The target was the bacterial large ribosomal subunit protein bL9, with this sequence: MKVVLMQDVPKLGNKFQVVEVSDGYARNYLIPRRLAQPATPALLRELEKRRQLDQQRAQRALQRAQDLAQRLAAITLDIPVPAGEGGRLYHAVSAQEIVAHLKERHGIELDRDQLDLDEPLRSLGVHTIPVRLHRQVRATLRVNIVAASA

The starting binder was an 84-residue minibinder with two helices: SEEEAALEQEIAELKQQLAELEEQMAEVKEEFQELFEEAEENDDGSEESKAEFKALRAQRKQMKKSMEEKHTDLKYDIVEAKNQ

The predicted pose of the binder on its target:
């Protein structure tokens, strides 16, 4: 019988793939475990509607990521930090601190893992940090570390 | 507002999809472990047995990659929804 997989199943196929299996395997293993459903015309029509909605959602997510990249390109995030003699920072500015300031100052929420920052920032001035917004969208964030008065 | 409530609902749905995917990833990992154990029990050193192990490793790699990509996409979708 033809069934639609409701999740990835090893040796059998990927989620939403139509596969032909023995009636016994379908009725006694796949269907009771919710791993598959019979490939009825009604199910196939519903899955096509879901695929179209998922494609629309994926396209909107890509557009939102591109728009966010433009927003990031238009700003410079000022981070005031206490600085010692010669402009050295008492503490390095971490990716987590940068994300917190970005949310506080500009209302933009990112995860620290999205910032490609190998080492915390240790000097005053403008730093350019690569940011991953989507598998297909990269941006840069300008961070200006400024001395705060003690 | 109705827009903020709709976004909060979208985020909640995405988080639930992420949790469900994580459960499915664990289930698929366990299913492959059982398949490898069965293949080891039936291993007679033949070229047919070697081909079976190679096929299982390739399937596991492909499914792991596919599920990890979906997981990453859901995490980005959540971040993007929060920025609306």
């Amino acid at each position: 019988m033809k069934v639609v997989l409701m999740q990835d199943v090893p040796k059998l196929g990927n989620k939403f793939q139509v596969v032909e299996v023995s009636d016994g395997y379908a009725r006694n293993y796949l269907i009771p475990r919710r791993l598959a459903q019979p490939a009825t015309p009604a199910l196939l029509r519903e899955l096509e509607k879901r695929r179209q909605l998922d494609q629309q959602r994926a396209q909107r997510a890509l557009q939102r990521a591109q728009d966010l990249a433009q927003r990031l390109a238009a700003i410079t995030l000022d981070i005031p930090v206490p600085a010692g003699e010669g402009g050295r920072l008492y503490h390095a500015v971490s990716a987590q601190e940068i994300v917190a300031h970005l949310k506080e100052r500009h209302g933009i929420e990112l995860d620290r893992d999205q910032l490609d920052l190998d080492e915390p920032l240790r000097s005053l001035g403008v730093h350019t940090i690569p940011v991953r917004l989507h598998r297909q969208v990269r941006a840069t964030l300008r961070v200006n570390i400024v001395a705060a008065s003690a | 507002s109705e827009e903020e409530a709709a976004l909060e609902q979208e985020i909640a749905e995405l988080k639930q999809q992420l949790a469900e995917l994580e459960e499915q990833m664990a289930e698929v990992k366990e299913e492959f472990q059982e398949l490898f154990e069965e293949a080891e029990e039936n291993d007679d050193g033949s070229e047919e047995s070697k081909a079976e192990f190679k096929a299982l490793r390739a399937q596991r790699k492909q499914m792991k990659k596919s599920m990890e990509e979906k997981h990453t996409d859901l995490k980005y979708d959540i971040v993007e929804a929060k920025n609306q």

The site on the target combined a helical face, where R57, R60, R64 and R71 lay alongside A61, A65 and L68, with three mostly loop segments: Q7 to N14, G107 to Q114 and R132 to R135. Every structure and binding effect described here was computed rather than measured. Each candidate was made from the best design up to that point, called the parent sequence, and all mutations were in the binder.

The first candidate combined D77->I in helix 2 with Q84->D at the C-terminus, and predicted affinity stayed about level. One carboxylate had been removed and another added. Neither this candidate nor the starting binder could be placed reliably on the target, so there were no contacts to compare.

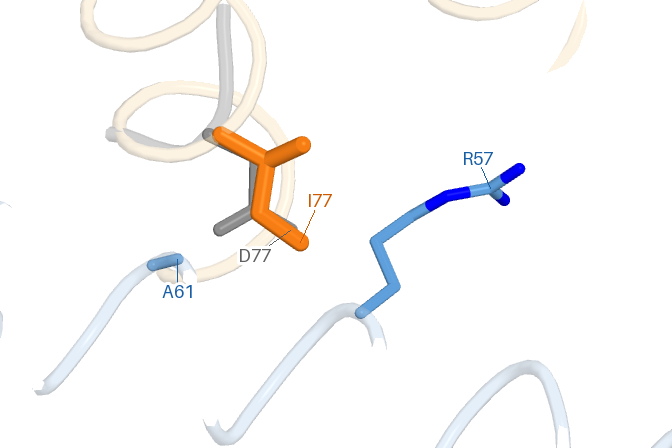
The binder's D77->I is shown with target R57 and A61, with the old side chain in gray, the new one in orange and the target residues in blue. Each close-up shows one of several predicted models, with close polar atoms joined by dashes; the text goes by what most predictions agree on, which may be fewer bonds.

E10->P in helix 1 with N83->E in helix 2 was predicted to weaken binding. The binding mode remained uncertain. Proline lacks the backbone NH that a helix uses and may have disturbed helix 1, but its effect could not be separated from that of the new charge at 83.

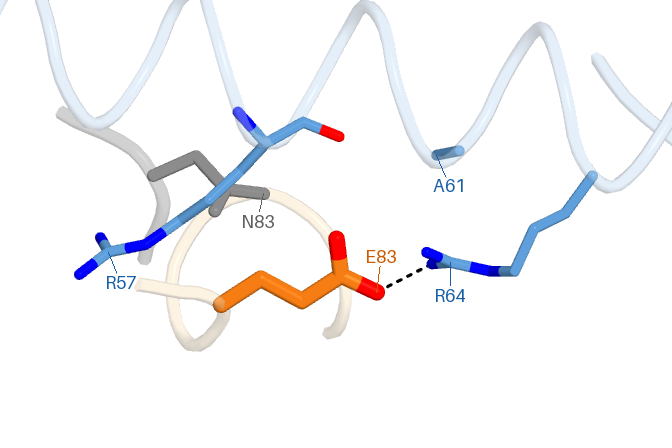
N83->E is shown with target R57, A61 and R64, with the old binder superposed on the new pose.

Pairing F32->V in helix 1 with Q59->W in helix 2 made little difference to the prediction. The first helix lost an aromatic ring and the second gained one, and the binder still had no well-defined position.

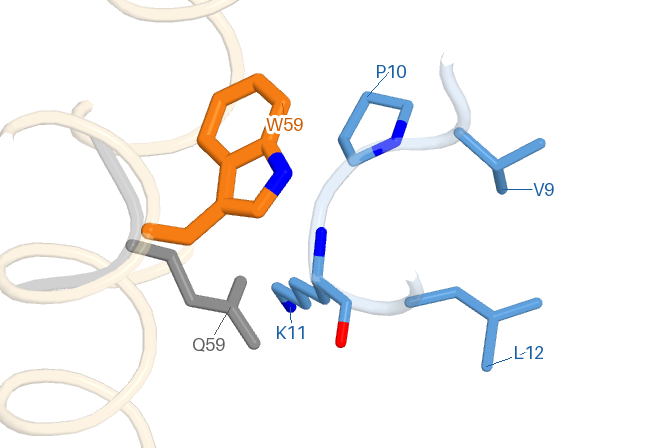
Q59->W is shown with target V9, P10, K11 and L12.

For Y76->Q alone, in helix 2, the predicted effect was negative. A broad aromatic surface gave way to a smaller, polar amide, but without a trustworthy complex the loss could not be tied to a contact.

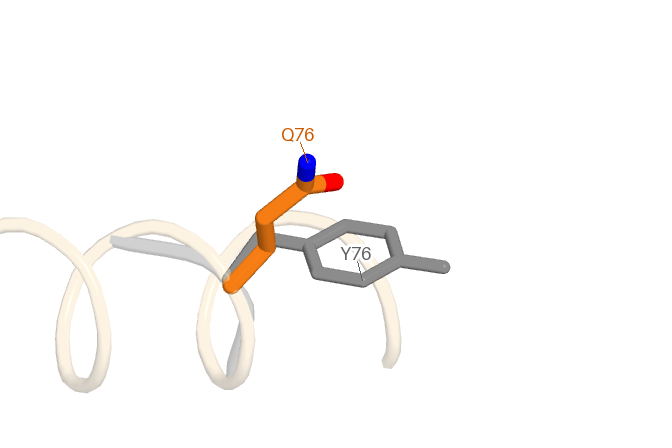
Y76->Q is shown with the old binder superposed on the new pose and no target residue near enough to draw.

Predicted affinity also fell with S66->M and D73->N, both in helix 2. These added a flexible hydrophobic side chain and neutralized an acid. The placement was again too doubtful to explain the result.

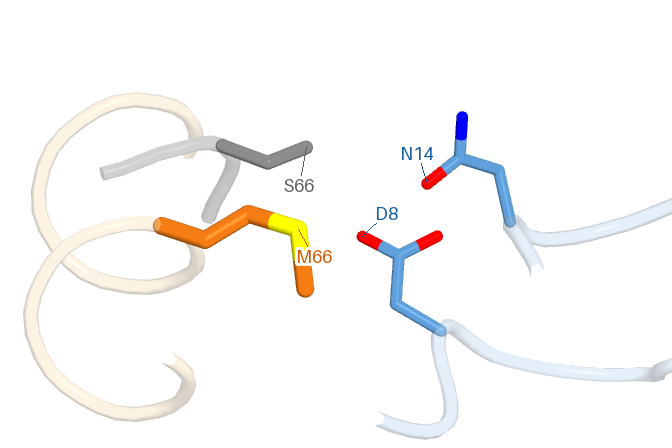
S66->M is shown with target D8 and N14.

E31->F in helix 1, together with Q84->M, had a negative predicted effect. Two polar side chains became hydrophobic, yet the extra nonpolar surface did not settle the binder onto the target.

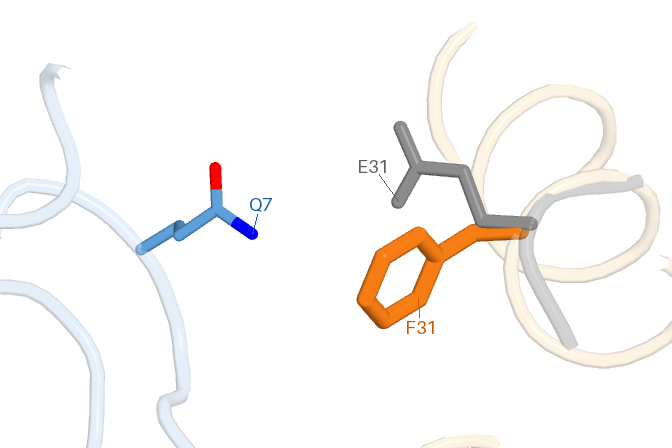
E31->F is shown with target Q7, with the old binder overlaid on the new pose.

With F32->Y in helix 1 and K82->R in helix 2, predicted binding was essentially unchanged. Both mutations were conservative, keeping a ring and a positive charge respectively, and the complex remained unresolved. The starting binder was still the parent sequence.

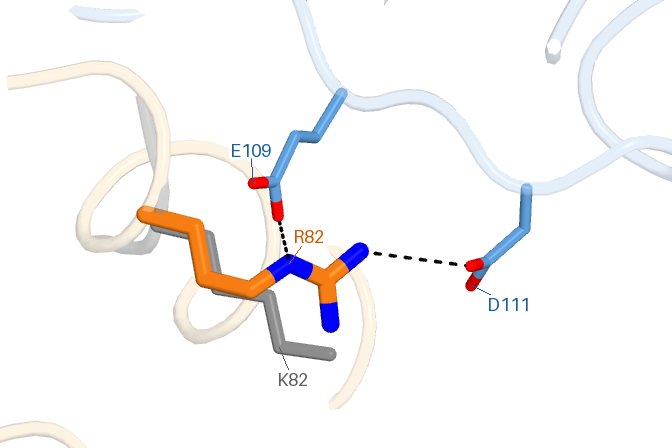
K82->R is shown with target E109 and D111.

D77->E on its own was predicted to strengthen binding greatly. The binder now took up a defined position, in which E77 formed a salt bridge with target R57 and packed against R57 and A61. Glutamate has the same charge as aspartate and one more methylene, so the gain probably came from reach. Isoleucine, tried there earlier alongside another mutation, could not have supplied the charge. This candidate became the parent sequence.

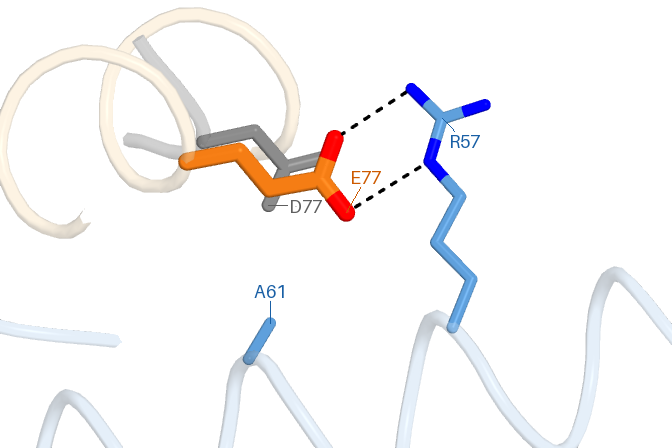
D77->E is shown with target R57 and A61.

Predicted affinity fell when E31->R was combined with A81->K in helix 2. Residue 31 lay against target P10 both before and after, whereas A81 had grazed target R64 and K81 made no lasting contact. Elsewhere, the binder's E10 lost its salt bridges to target R60 and R64, and its Q17 lost a hydrogen bond to R57, while its E69 and T72 came to rest on R135. The added positive charge may have been unwelcome near the arginine-rich helix.

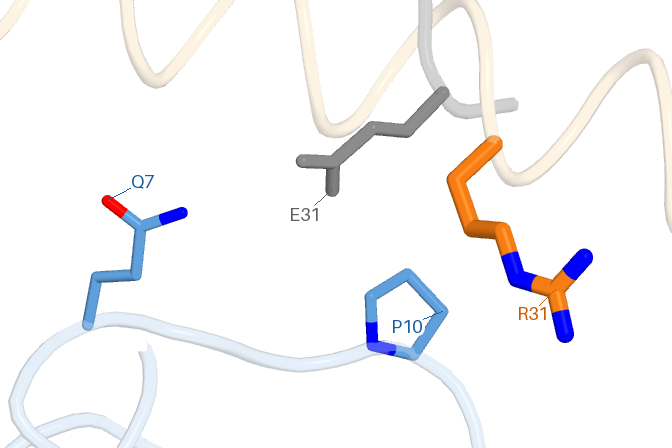
E31->R is shown with target Q7 and P10.

Y76->M was predicted to weaken binding. The tyrosine had spread across target Q114, R132, L133, H134 and R135, whereas methionine reached only R132 and H134. A new hydrogen bond from binder E27 to target Q7 did not make up the difference. The ring probably covered this patch better than a slender chain could, which would also fit the earlier result with glutamine.

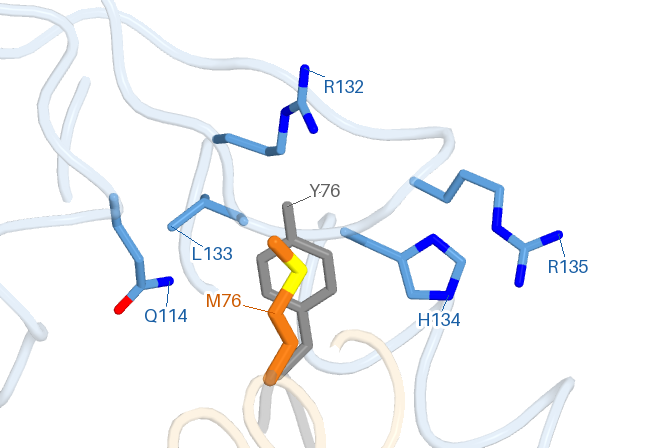
Y76->M is shown with target Q114 and R132 to R135.

The predicted effect of H71->R in helix 2 with the reversion E77->D was strongly negative. Binder residue 71 had no persistent contact in either form. Shortening residue 77 removed its salt bridge and packing with target R57, leaving only a glancing contact with A61. The links from binder E10 to target R60 and from binder Q17 to target R57 went too. Given the result for D77->E alone, the reversion was the likely main cause, though the new arginine may have contributed.

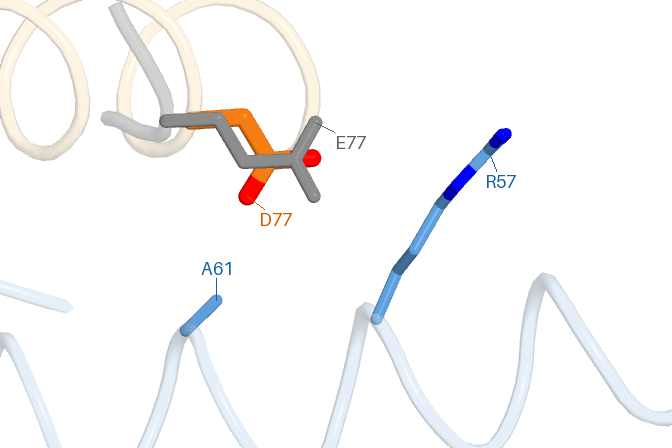
E77->D is shown with target R57 and A61.

Predicted affinity fell sharply with E10->Y. The glutamate had formed salt bridges with target R60 and R64, and the tyrosine found no stable partner. Helix 2 was affected as well: binder E80 lost its packing on target A65, and binder N83 lost its contacts with L68 and R71, although binder E69 and T72 gained contact with R135. The charge at position 10 apparently helped hold both helices in place.

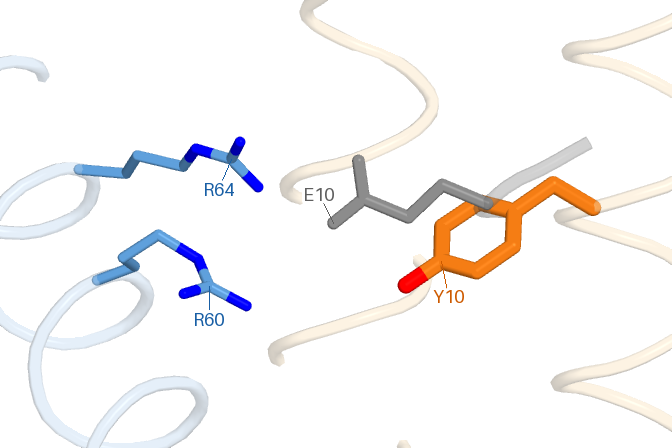
E10->Y is shown with target R60 and R64.

N83->W was likewise predicted to weaken binding greatly. The asparagine had nestled against target L68, I108 and E109, with a backbone hydrogen bond to R71 and a hydrogen bond to the backbone of E109. Tryptophan kept the L68 and E109 interactions and added A65, but gave up I108 and R71. Binder E10 also lost its salt bridges and binder Q59 its packing on K11, despite new contacts with target R57 and Q7. The bulky indole may have shifted the whole binder.

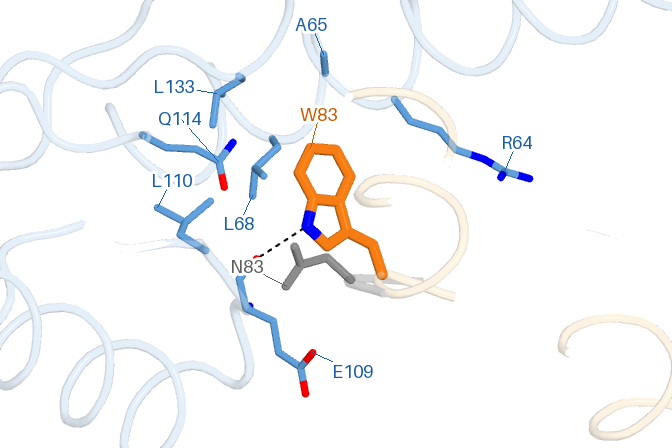
N83->W is shown with target R64, A65, L68, E109, L110, Q114 and L133.

Q84->A had a roughly neutral predicted effect and was not kept. Alanine rested against target R64 as glutamine had, suggesting that the side-chain amide of this terminal residue contributed little.

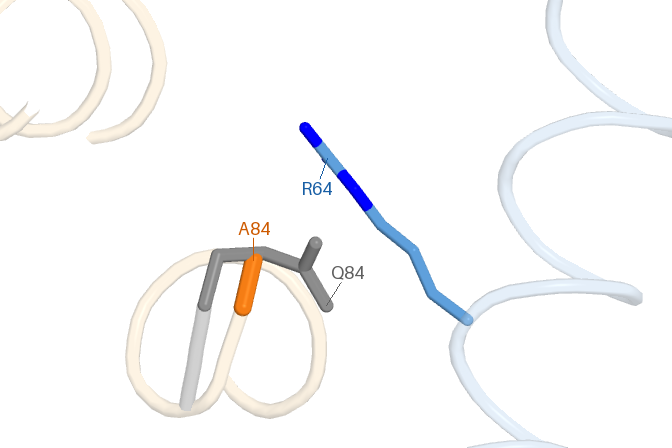
Q84->A is shown with target R64.

With Q17->E in helix 1 and M67->Q in helix 2, predicted affinity rose. At position 17, a hydrogen bond to target R57 became a salt bridge. At 67, a methionine that had only brushed target D8 became a glutamine hydrogen-bonded to it. Binder V28 also gained contact with D8, while binder Q59 lost contact with target P10. Both new side chains plausibly suited their charged partners better, but neither was tested alone. Both were carried into the parent sequence.

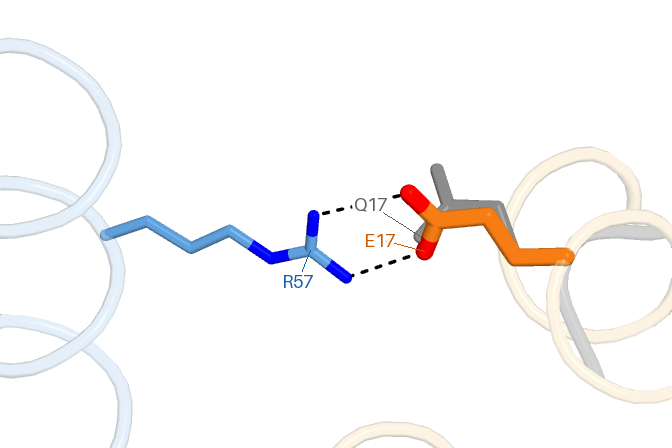
Q17->E is shown with target R57.

Y76->Q with E80->L, both in helix 2, had a positive predicted effect. Y76 had lain against target L133, H134 and R135 in this parent sequence, and Q76 retained only L133. L80 kept the glutamate's contacts with target A61, R64 and A65 and extended them to L68, while binder E77 lost its packing on A61. Because Y76->Q alone had been unfavorable, the likeliest reading was that leucine suited this largely nonpolar patch well enough to outweigh the missing ring. However, that earlier test used a different parent sequence, and E80->L was never isolated. Both mutations were kept.

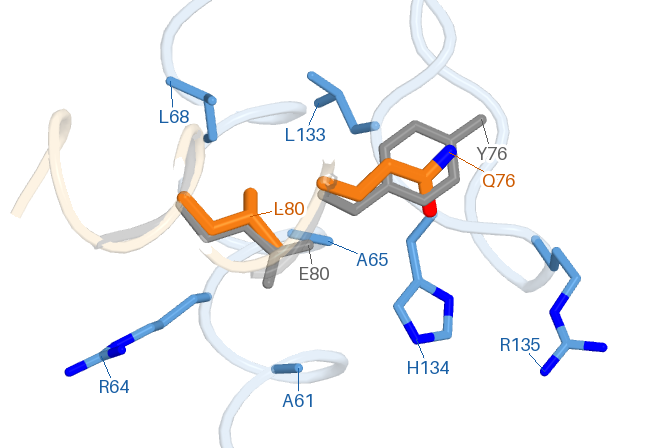
E80->L and Y76->Q are shown with target A61, R64, A65, L68 and L133 to R135.

That candidate was the best overall. It carried Q17->E, M67->Q, Y76->Q, D77->E and E80->L, had a confidently modelled interface, and was predicted to bind far better than the starting binder. Its sequence was: SEEEAALEQEIAELKQELAELEEQMAEVKEEFQELFEEAEENDDGSEESKAEFKALRAQRKQMKKSQEEKHTDLKQEIVLAKNQ

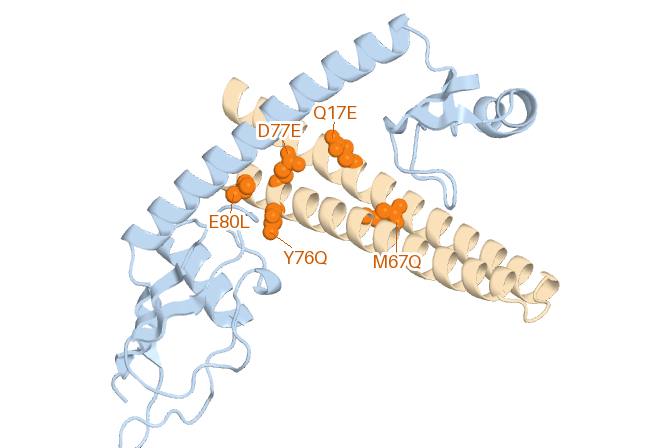
The whole final complex is shown with the target in pale blue, the binder in pale orange and the side chains that differ from the start as orange spheres.

Above all, the predictions favored acids long enough to reach the target's helical arginines: glutamate at binder position 10 for R60 and R64, and at 17 and 77 for R57. Beside these, they favored a compact asparagine at 83 against target L68, R71 and E109 and, less certainly, leucine at 80 on A61, A65 and L68. At 76, tyrosine beat both single replacements, and glutamine came out ahead only alongside L80.

The rest of the final interface was less directly tested. Binder V28, E31, F32, L35, L56, Q59 and M63 provided mostly nonpolar packing around the target loop from D8 to K11, and binder V79 sat against L110 and Q114. Binder K70, D73 and K75 formed salt bridges with target D8, R135 and D113 respectively, while the Q67 hydrogen bond was no longer among the contacts. The predictions argued against shortening the acid at 77, removing the charge at 10 or putting a bulky ring at 83, and probably against adding positive charge near the target's arginines.